User: A binder has to cover exposed nonpolar groups while satisfying the charges around them. Here the target is a PadR family transcriptional regulator from the Terrabacteria group, and the site mixes tyrosines, glycines and a proline with several arginines.

Target sequence: MADARLLLLVSLSDGPKHGYAIQADIESFSATRLGPGTLYGALSSLERDGLIQALPVDQRRRPYQITRIGREQLRQQLDELERIRQRVTSAVT

Starting minibinder: MSKEEIKEILFEAVEEVVKKYGKEGDYEKIAEALFEALKEIREENGVSEEDIMDVGFAIMDVVREALKGMSPEEFVKKAKEAIEKALSQ

Here is the predicted structure of the unmutated complex.
Amino acid sequence: MADARLLLLVSLSDGPKHGYAIQADIESFSATRLGPGTLYGALSSLERDGLIQALPVDQRRRPYQITRIGREQLRQQLDELERIRQRVTSAVT
Amino acid sequence: MSKEEIKEILFEAVEEVVKKYGKEGDYEKIAEALFEALKEIREENGVSEEDIMDVGFAIMDVVREALKGMSPEEFVKKAKEAIEKALSQ
Repeated sequence: MADARLLLLVSLSDGPKHGYAIQADIESFSATRLGPGTLYGALSSLERDGLIQALPVDQRRRPYQITRIGREQLRQQLDELERIRQRVTSAVT
Repeated sequence: MSKEEIKEILFEAVEEVVKKYGKEGDYEKIAEALFEALKEIREENGVSEEDIMDVGFAIMDVVREALKGMSPEEFVKKAKEAIEKALSQ
């Protein structure tokens, strides 16, 4: 199962979302449904580390937004995964 | 399990967690303990995911406010109000 922190950063990379939207988005692109406790814990962890930030409440729910540092960490993790994928793939075209 | 029963369990959890960790204003530990209680309640009783998530986000909002400075007594009051409001939807 993919790391919940990584999945949250991926979901937030295209714009702010509140927790329900993040959960649904992650399920859509990864077939992973994060339980509520895992979702709360990962959101709190990312916010503490400065990788996301909470925005003002919108329609009774609070959106989160990825920060510049969060985008940099996401890019670095994706680059690392791409190198791992290349190790497995020996494409000759 | 009814929303009134869930509310009673959550109110008790808030009081116990604040009694254990509230002297030092350690709202990070308070939040962790409350989220574990939410997980246990859902697992034991089959409570709807929507209700649990609404309560969890309401608690996150109160904790965020508490980290700026809040007495334990005020936290208990605000957490209970937030829980009740989230469950009355």

How do they meet?

Advisor: Mostly through the binder's helix 3. Its I52, M53, F57 and M60, with F35 from helix 2, cover a patch around target P36 and Y40. Binder E49, D54, D61 and R64 form salt bridges with target R33, R61, R62 and E47, respectively. Every structure and effect on binding here comes from computation, not experiment.

User: In the first trial, does F35->E with F57->H raise, lower or preserve binding?

Advisor: The pair is predicted to lower it. Both phenylalanines rest against target Y40, and F57 also meets target G19, L39 and L43. The variant cannot be placed reliably, but polar replacements plausibly sacrifice nonpolar packing.

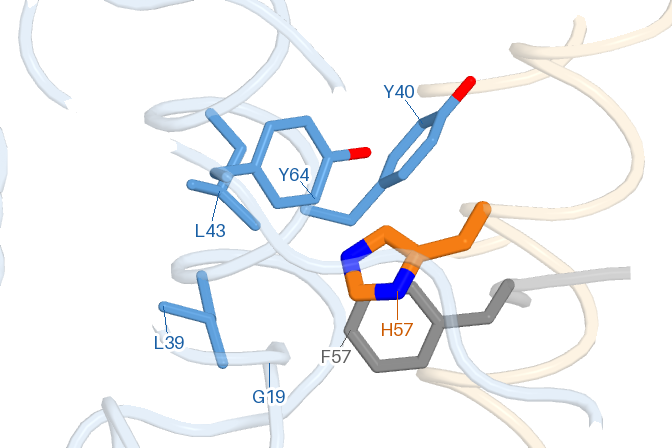
F57->H near target G19, L39, Y40, L43 and Y64, with the old side chain gray, the new one orange and target residues blue. Throughout, dashed lines are the polar contacts of just the one model drawn; only those that persist from model to model count as bonds in the text.

User: Does D61->L reduce binding?

Advisor: Yes, predicted binding falls. The variant's position is uncertain, but leucine cannot keep the salt bridge to target R62, a likely cost.

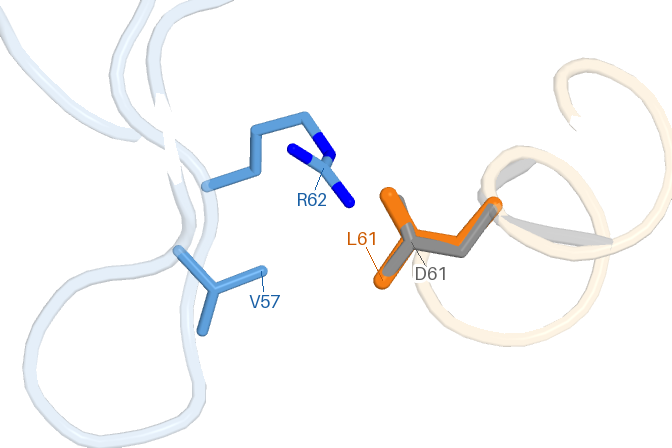
D61->L overlaid on the earlier pose, near target V57 and R62.

User: Is it true that E49->D with F57->Y would leave binding unaffected?

Advisor: No, it is expected to drop. Shorter aspartate might miss E49's partners, target Q23 and R33, while tyrosine adds a hydroxyl to a packed ring. With no dependable structure, either could be responsible.

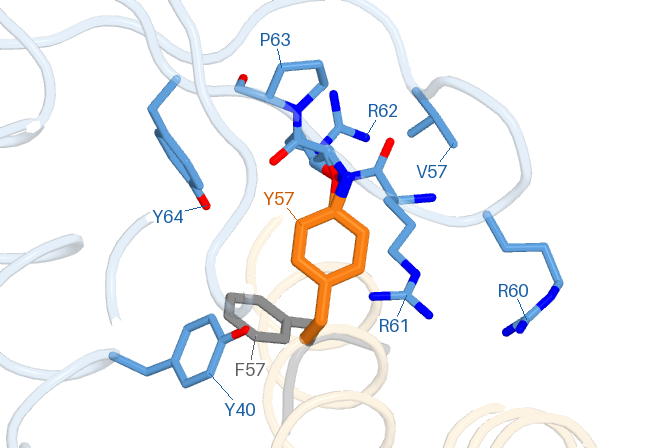
F57->Y near target Y40, R60, R61, R62 and Y64.

User: Does G56->H leave binding unchanged?

Advisor: No, modelled binding goes down. This helix 3 glycine only grazes target Y40. Histidine adds bulk, but where it settles is unclear, so the contacts leave the loss unexplained.

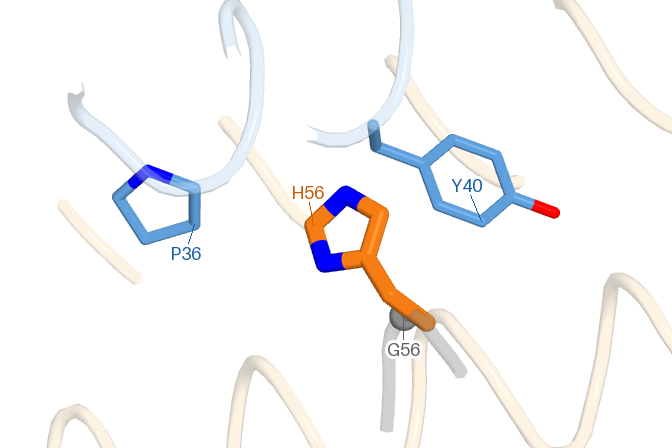
G56->H beside target P36 and Y40.

User: Does R42->F raise, lower or preserve binding?

Advisor: It roughly preserves predicted binding and is not kept. On helix 2, arginine just brushes target P36, and phenylalanine finds no lasting partner, so little seems to be at stake. Binder M60 gains contact with target L43 without evident benefit.

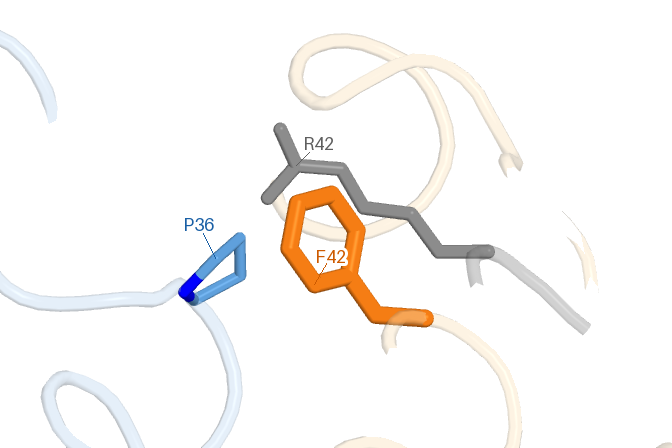
R42->F near target P36.

User: Does G56->H with F57->Q reduce binding?

Advisor: No, it increases predicted binding, and this becomes the working design. H56 lies against target P36, G37 and Y40. Q57 gives up phenylalanine's contacts with target G19, L39 and L43, instead touching target Y40 and R61 and hydrogen-bonding to the backbone of R60 and R62. Binder E28, M53 and M60 also gain contacts with target R48, Y40 and L43, respectively.

Since histidine alone fares worse, glutamine makes the difference in its presence, perhaps because a flexible amide suits the loop's exposed backbone.

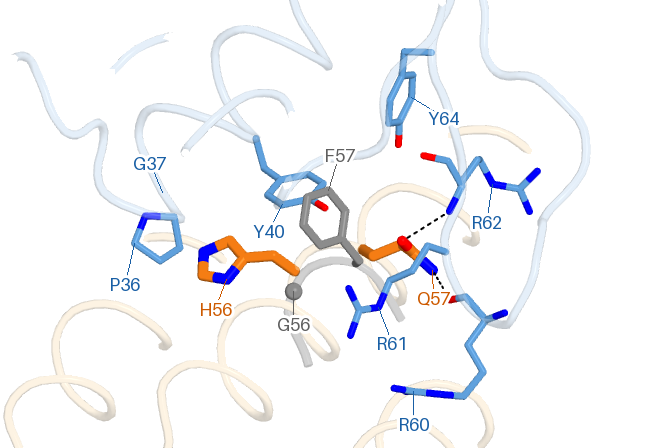
G56->H and F57->Q near target P36, G37, Y40, R60, R61 and R62.

User: Would E15->D leave binding unaffected?

Advisor: Yes, essentially unaffected in the prediction. Neither side chain at this helix 1 position steadily touches the target, and E15 stays.

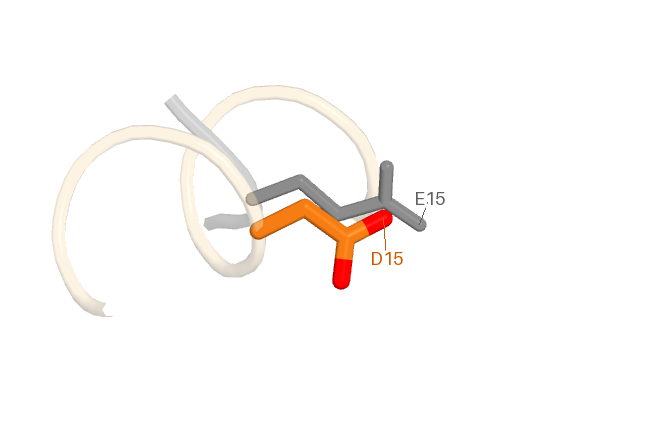
E15->D, with no target residue close enough to draw.

User: Does R64->I leave binding unchanged?

Advisor: No, computed binding goes down. R64 pairs with target E47 and touches A54, though it lies near the target's positive R62. The new arrangement is unresolved, but losing the salt bridge probably outweighs any relief from repulsion.

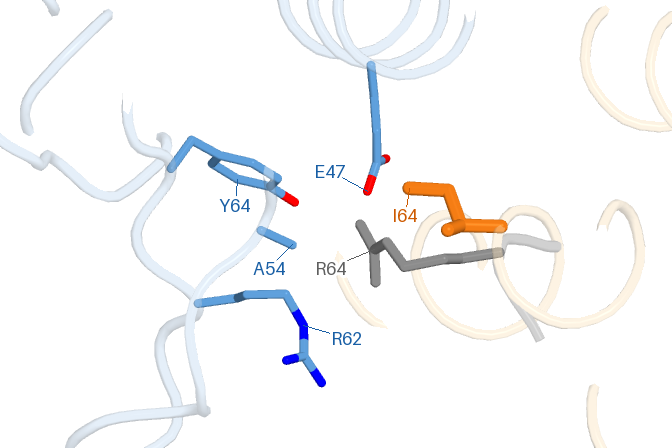
R64->I overlaid on the earlier pose, near target E47, A54, R62 and Y64.

User: Does E50->W with R64->N raise, lower or preserve binding?

Advisor: It lowers predicted binding sharply, leaving no reliable pose. E50, on helix 3, pairs with target R60 and R61, and binder R64 with target E47. Neutral replacements forfeit these salt bridges, though their separate costs are unknown.

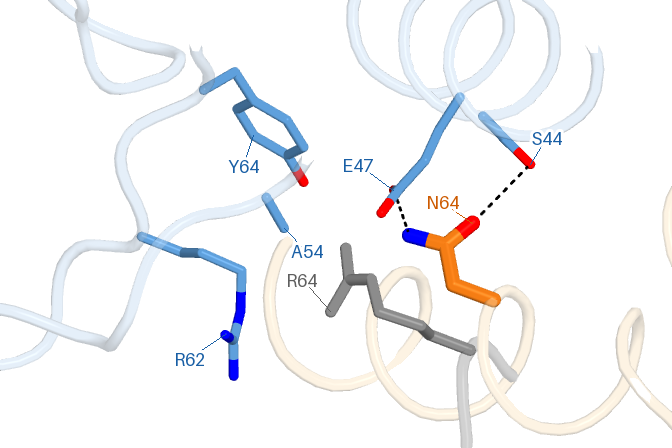
R64->N near target S44, E47, A54, R62 and Y64.

User: Does F35->R with E50->I reduce binding?

Advisor: Yes, the predicted loss is large. The mutations remove a ring beside target Y40 and an acid beside target R60 and R61. The geometry is uncertain, but a more positive binder may also suit this arginine-rich site poorly.

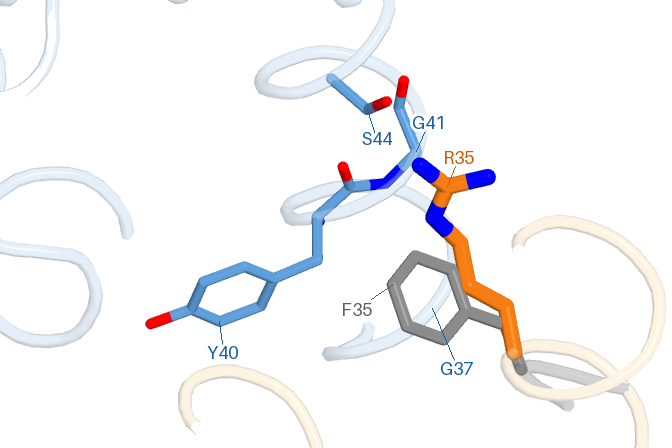
F35->R overlaid on the earlier pose, near target G37, Y40, G41 and S44.

User: Is it true that R42->E with E50->D would leave binding unaffected?

Advisor: No, it is expected to rise greatly, and both join the working design. E42 keeps arginine's contact with target P36 and adds a hydrogen bond to the target's G37 backbone. D50 gives up salt bridges with target R60 and R61, but packs against and hydrogen-bonds to target Y20, where E50 has a backbone hydrogen bond. Binder Q57 gains packing with target R62, while H56 leaves target G37. Better-placed polar groups may explain the gain, but neither mutation can take sole credit.

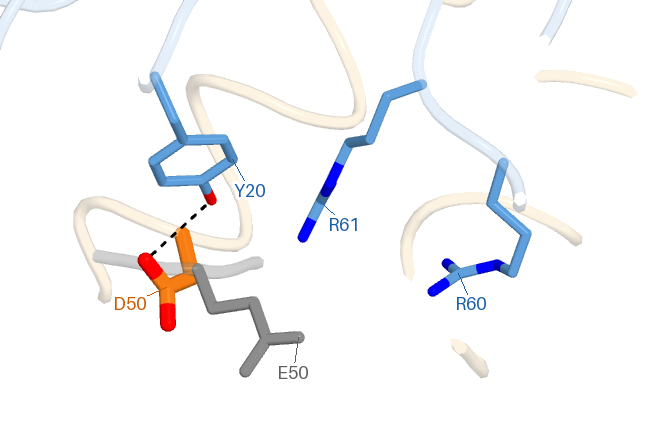
E50->D near target Y20, R60 and R61.

User: Does E49->L leave binding unchanged?

Advisor: No, modelled binding goes down steeply. Leucine still touches target P36 but loses the salt bridge to R33 and hydrogen bond to Q23. New contacts from binder E42 and H56 to target G35 and G37 do not compensate, suggesting that the carboxylate is what matters.

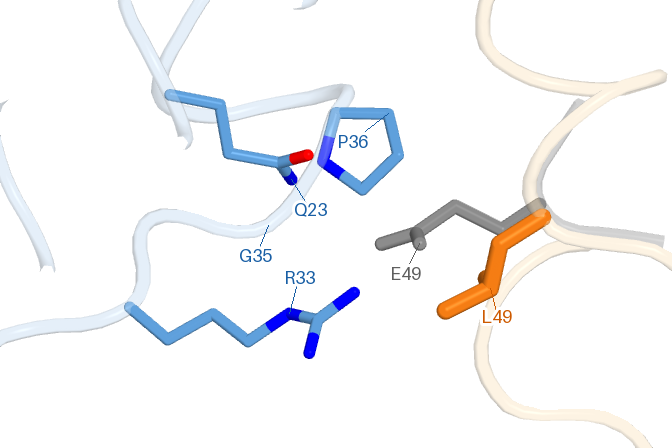
E49->L near target Q23, R33, G35 and P36.

User: Does A31->K raise, lower or preserve binding?

Advisor: It raises predicted binding and enters the working design. Alanine has no steady partner, whereas lysine reaches from helix 2 to touch and hydrogen-bond with target S44. Binder F35 gains packing against target Y40 and G41, while M60 loses contact with target E47. A long hydrogen-bond donor apparently extends the interface.

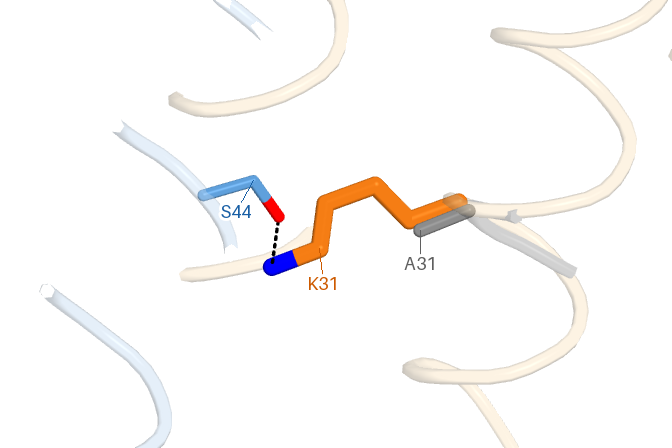
A31->K beside target S44.

User: Does E42->I with Q57->N reduce binding?

Advisor: Yes, heavily in the prediction, and the complex is poorly defined. Isoleucine's side chain cannot hydrogen-bond to target G37, and asparagine may be too short to reach the backbone of target R60 and R62. Either or both could matter.

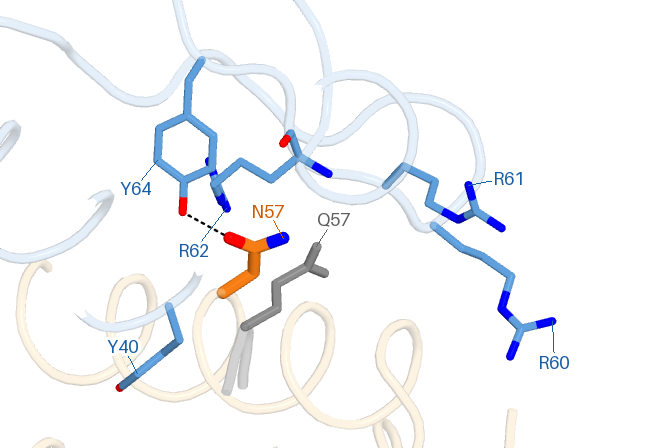
Q57->N near target Y40, R60, R61, R62 and Y64.

User: Would Q57->Y leave binding unaffected?

Advisor: No, a large drop is predicted. No trustworthy pose emerges, but a rigid ring probably cannot reproduce glutamine's hydrogen bonds to the target loop.

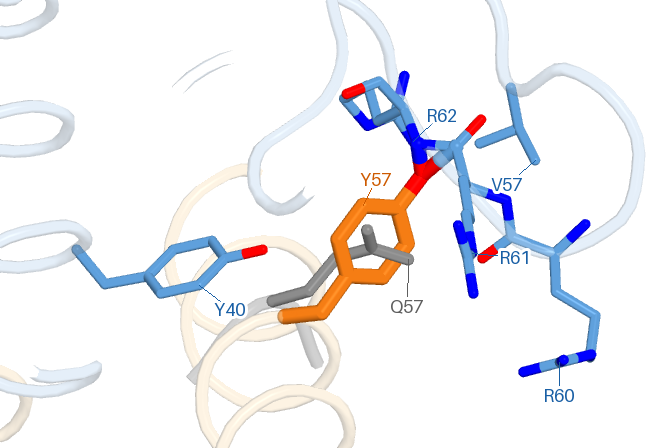
Q57->Y near target Y40, R60, R61 and R62.

User: Does Q57->E leave binding unchanged?

Advisor: Yes, computed binding is about the same, so Q57 stays. Glutamate trades the loop contacts for hydrogen bonds and packing with target Y40 and Y64. A polar side chain of the same length can apparently find other partners.

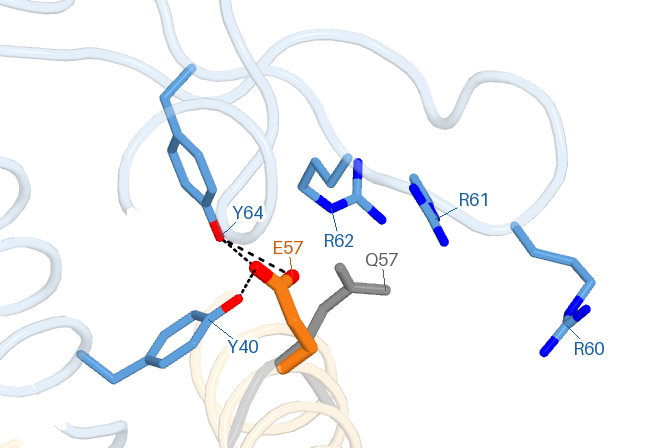
Q57->E near target Y40, R60, R61, R62 and Y64.

User: Does E49->A with Q57->K raise, lower or preserve binding?

Advisor: It lowers predicted binding greatly. Alanine cannot pair with target R33, and lysine would bring positive charge toward target R60, R61 and R62. Both explanations are tentative, since the mutations come together and the variant's placement is doubtful.

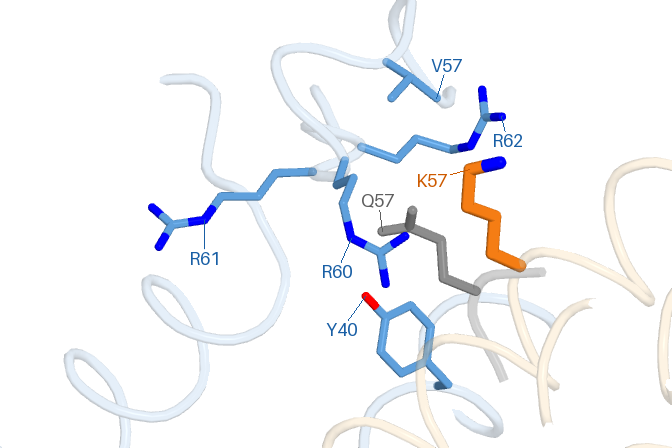
Q57->K near target Y40, R60, R61 and R62.

User: Does E42->V reduce binding?

Advisor: Yes, modelled binding falls sharply. Valine keeps neither the packing against target P36 nor the hydrogen bond to G37, suggesting that the working design relies on glutamate's reach and polarity.

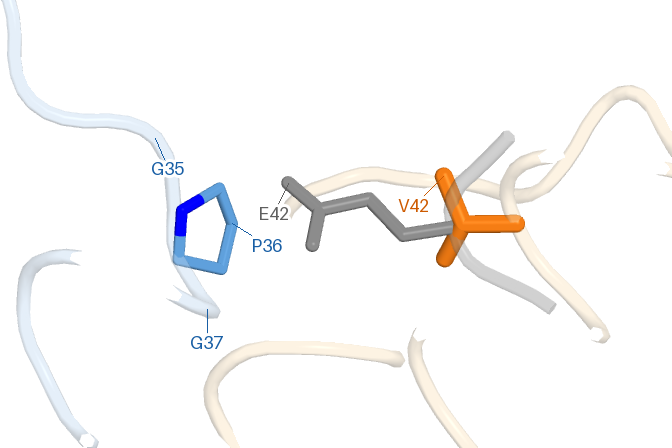
E42->V near target G35, P36 and G37.

User: Is it true that E49->M with R64->K would leave binding unaffected?

Advisor: No, it is expected to drop steeply. Methionine touches target P36 but loses the salt bridge to R33. Lysine still pairs with target E47 but loses contact with A54. The E49->L trial makes the missing acid a suspect, though lysine may contribute.

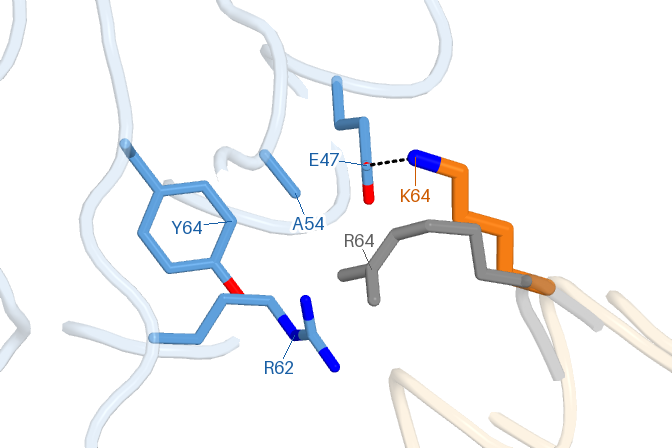
R64->K near target E47, A54, R62 and Y64.

User: Which design comes out best?

Advisor: The one carrying A31->K, R42->E, E50->D, G56->H and F57->Q. It is predicted to bind far better than the start, with a confidently modelled interface.

Final sequence: MSKEEIKEILFEAVEEVVKKYGKEGDYEKIKEALFEALKEIEEENGVSEDDIMDVHQAIMDVVREALKGMSPEEFVKKAKEAIEKALSQ

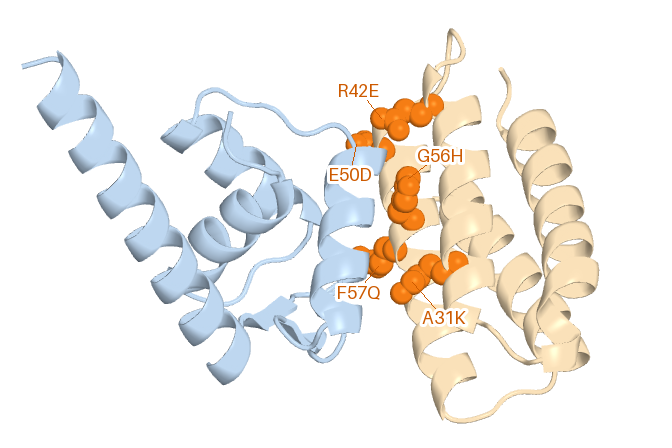
The final complex, with the target pale blue, the binder pale orange and side chains that differ from the start as orange spheres.

User: What does this target want from a binder?

Advisor: The predictions favor a packed center surrounded by well-placed polar groups. Binder F35, I52, M53, H56 and M60 cover target P36 and Y40, with H56 accepted beside glutamine or glutamate at 57 but not phenylalanine.

Around that center, they favor binder acids: E42 at the backbone of target G37, E49 at R33, D50 at Y20 and D61 at R62. Binder D54 pairs with target R61 but is untested. Positive side chains suit particular partners, binder K31 at target S44 and binder R64 at target E47.

They disfavor swapping binder E42, E49, D61 or R64 for nonpolar residues, or putting tyrosine at 57. At these positions, a polar group that reaches its partner appears to count for more than added hydrophobic surface.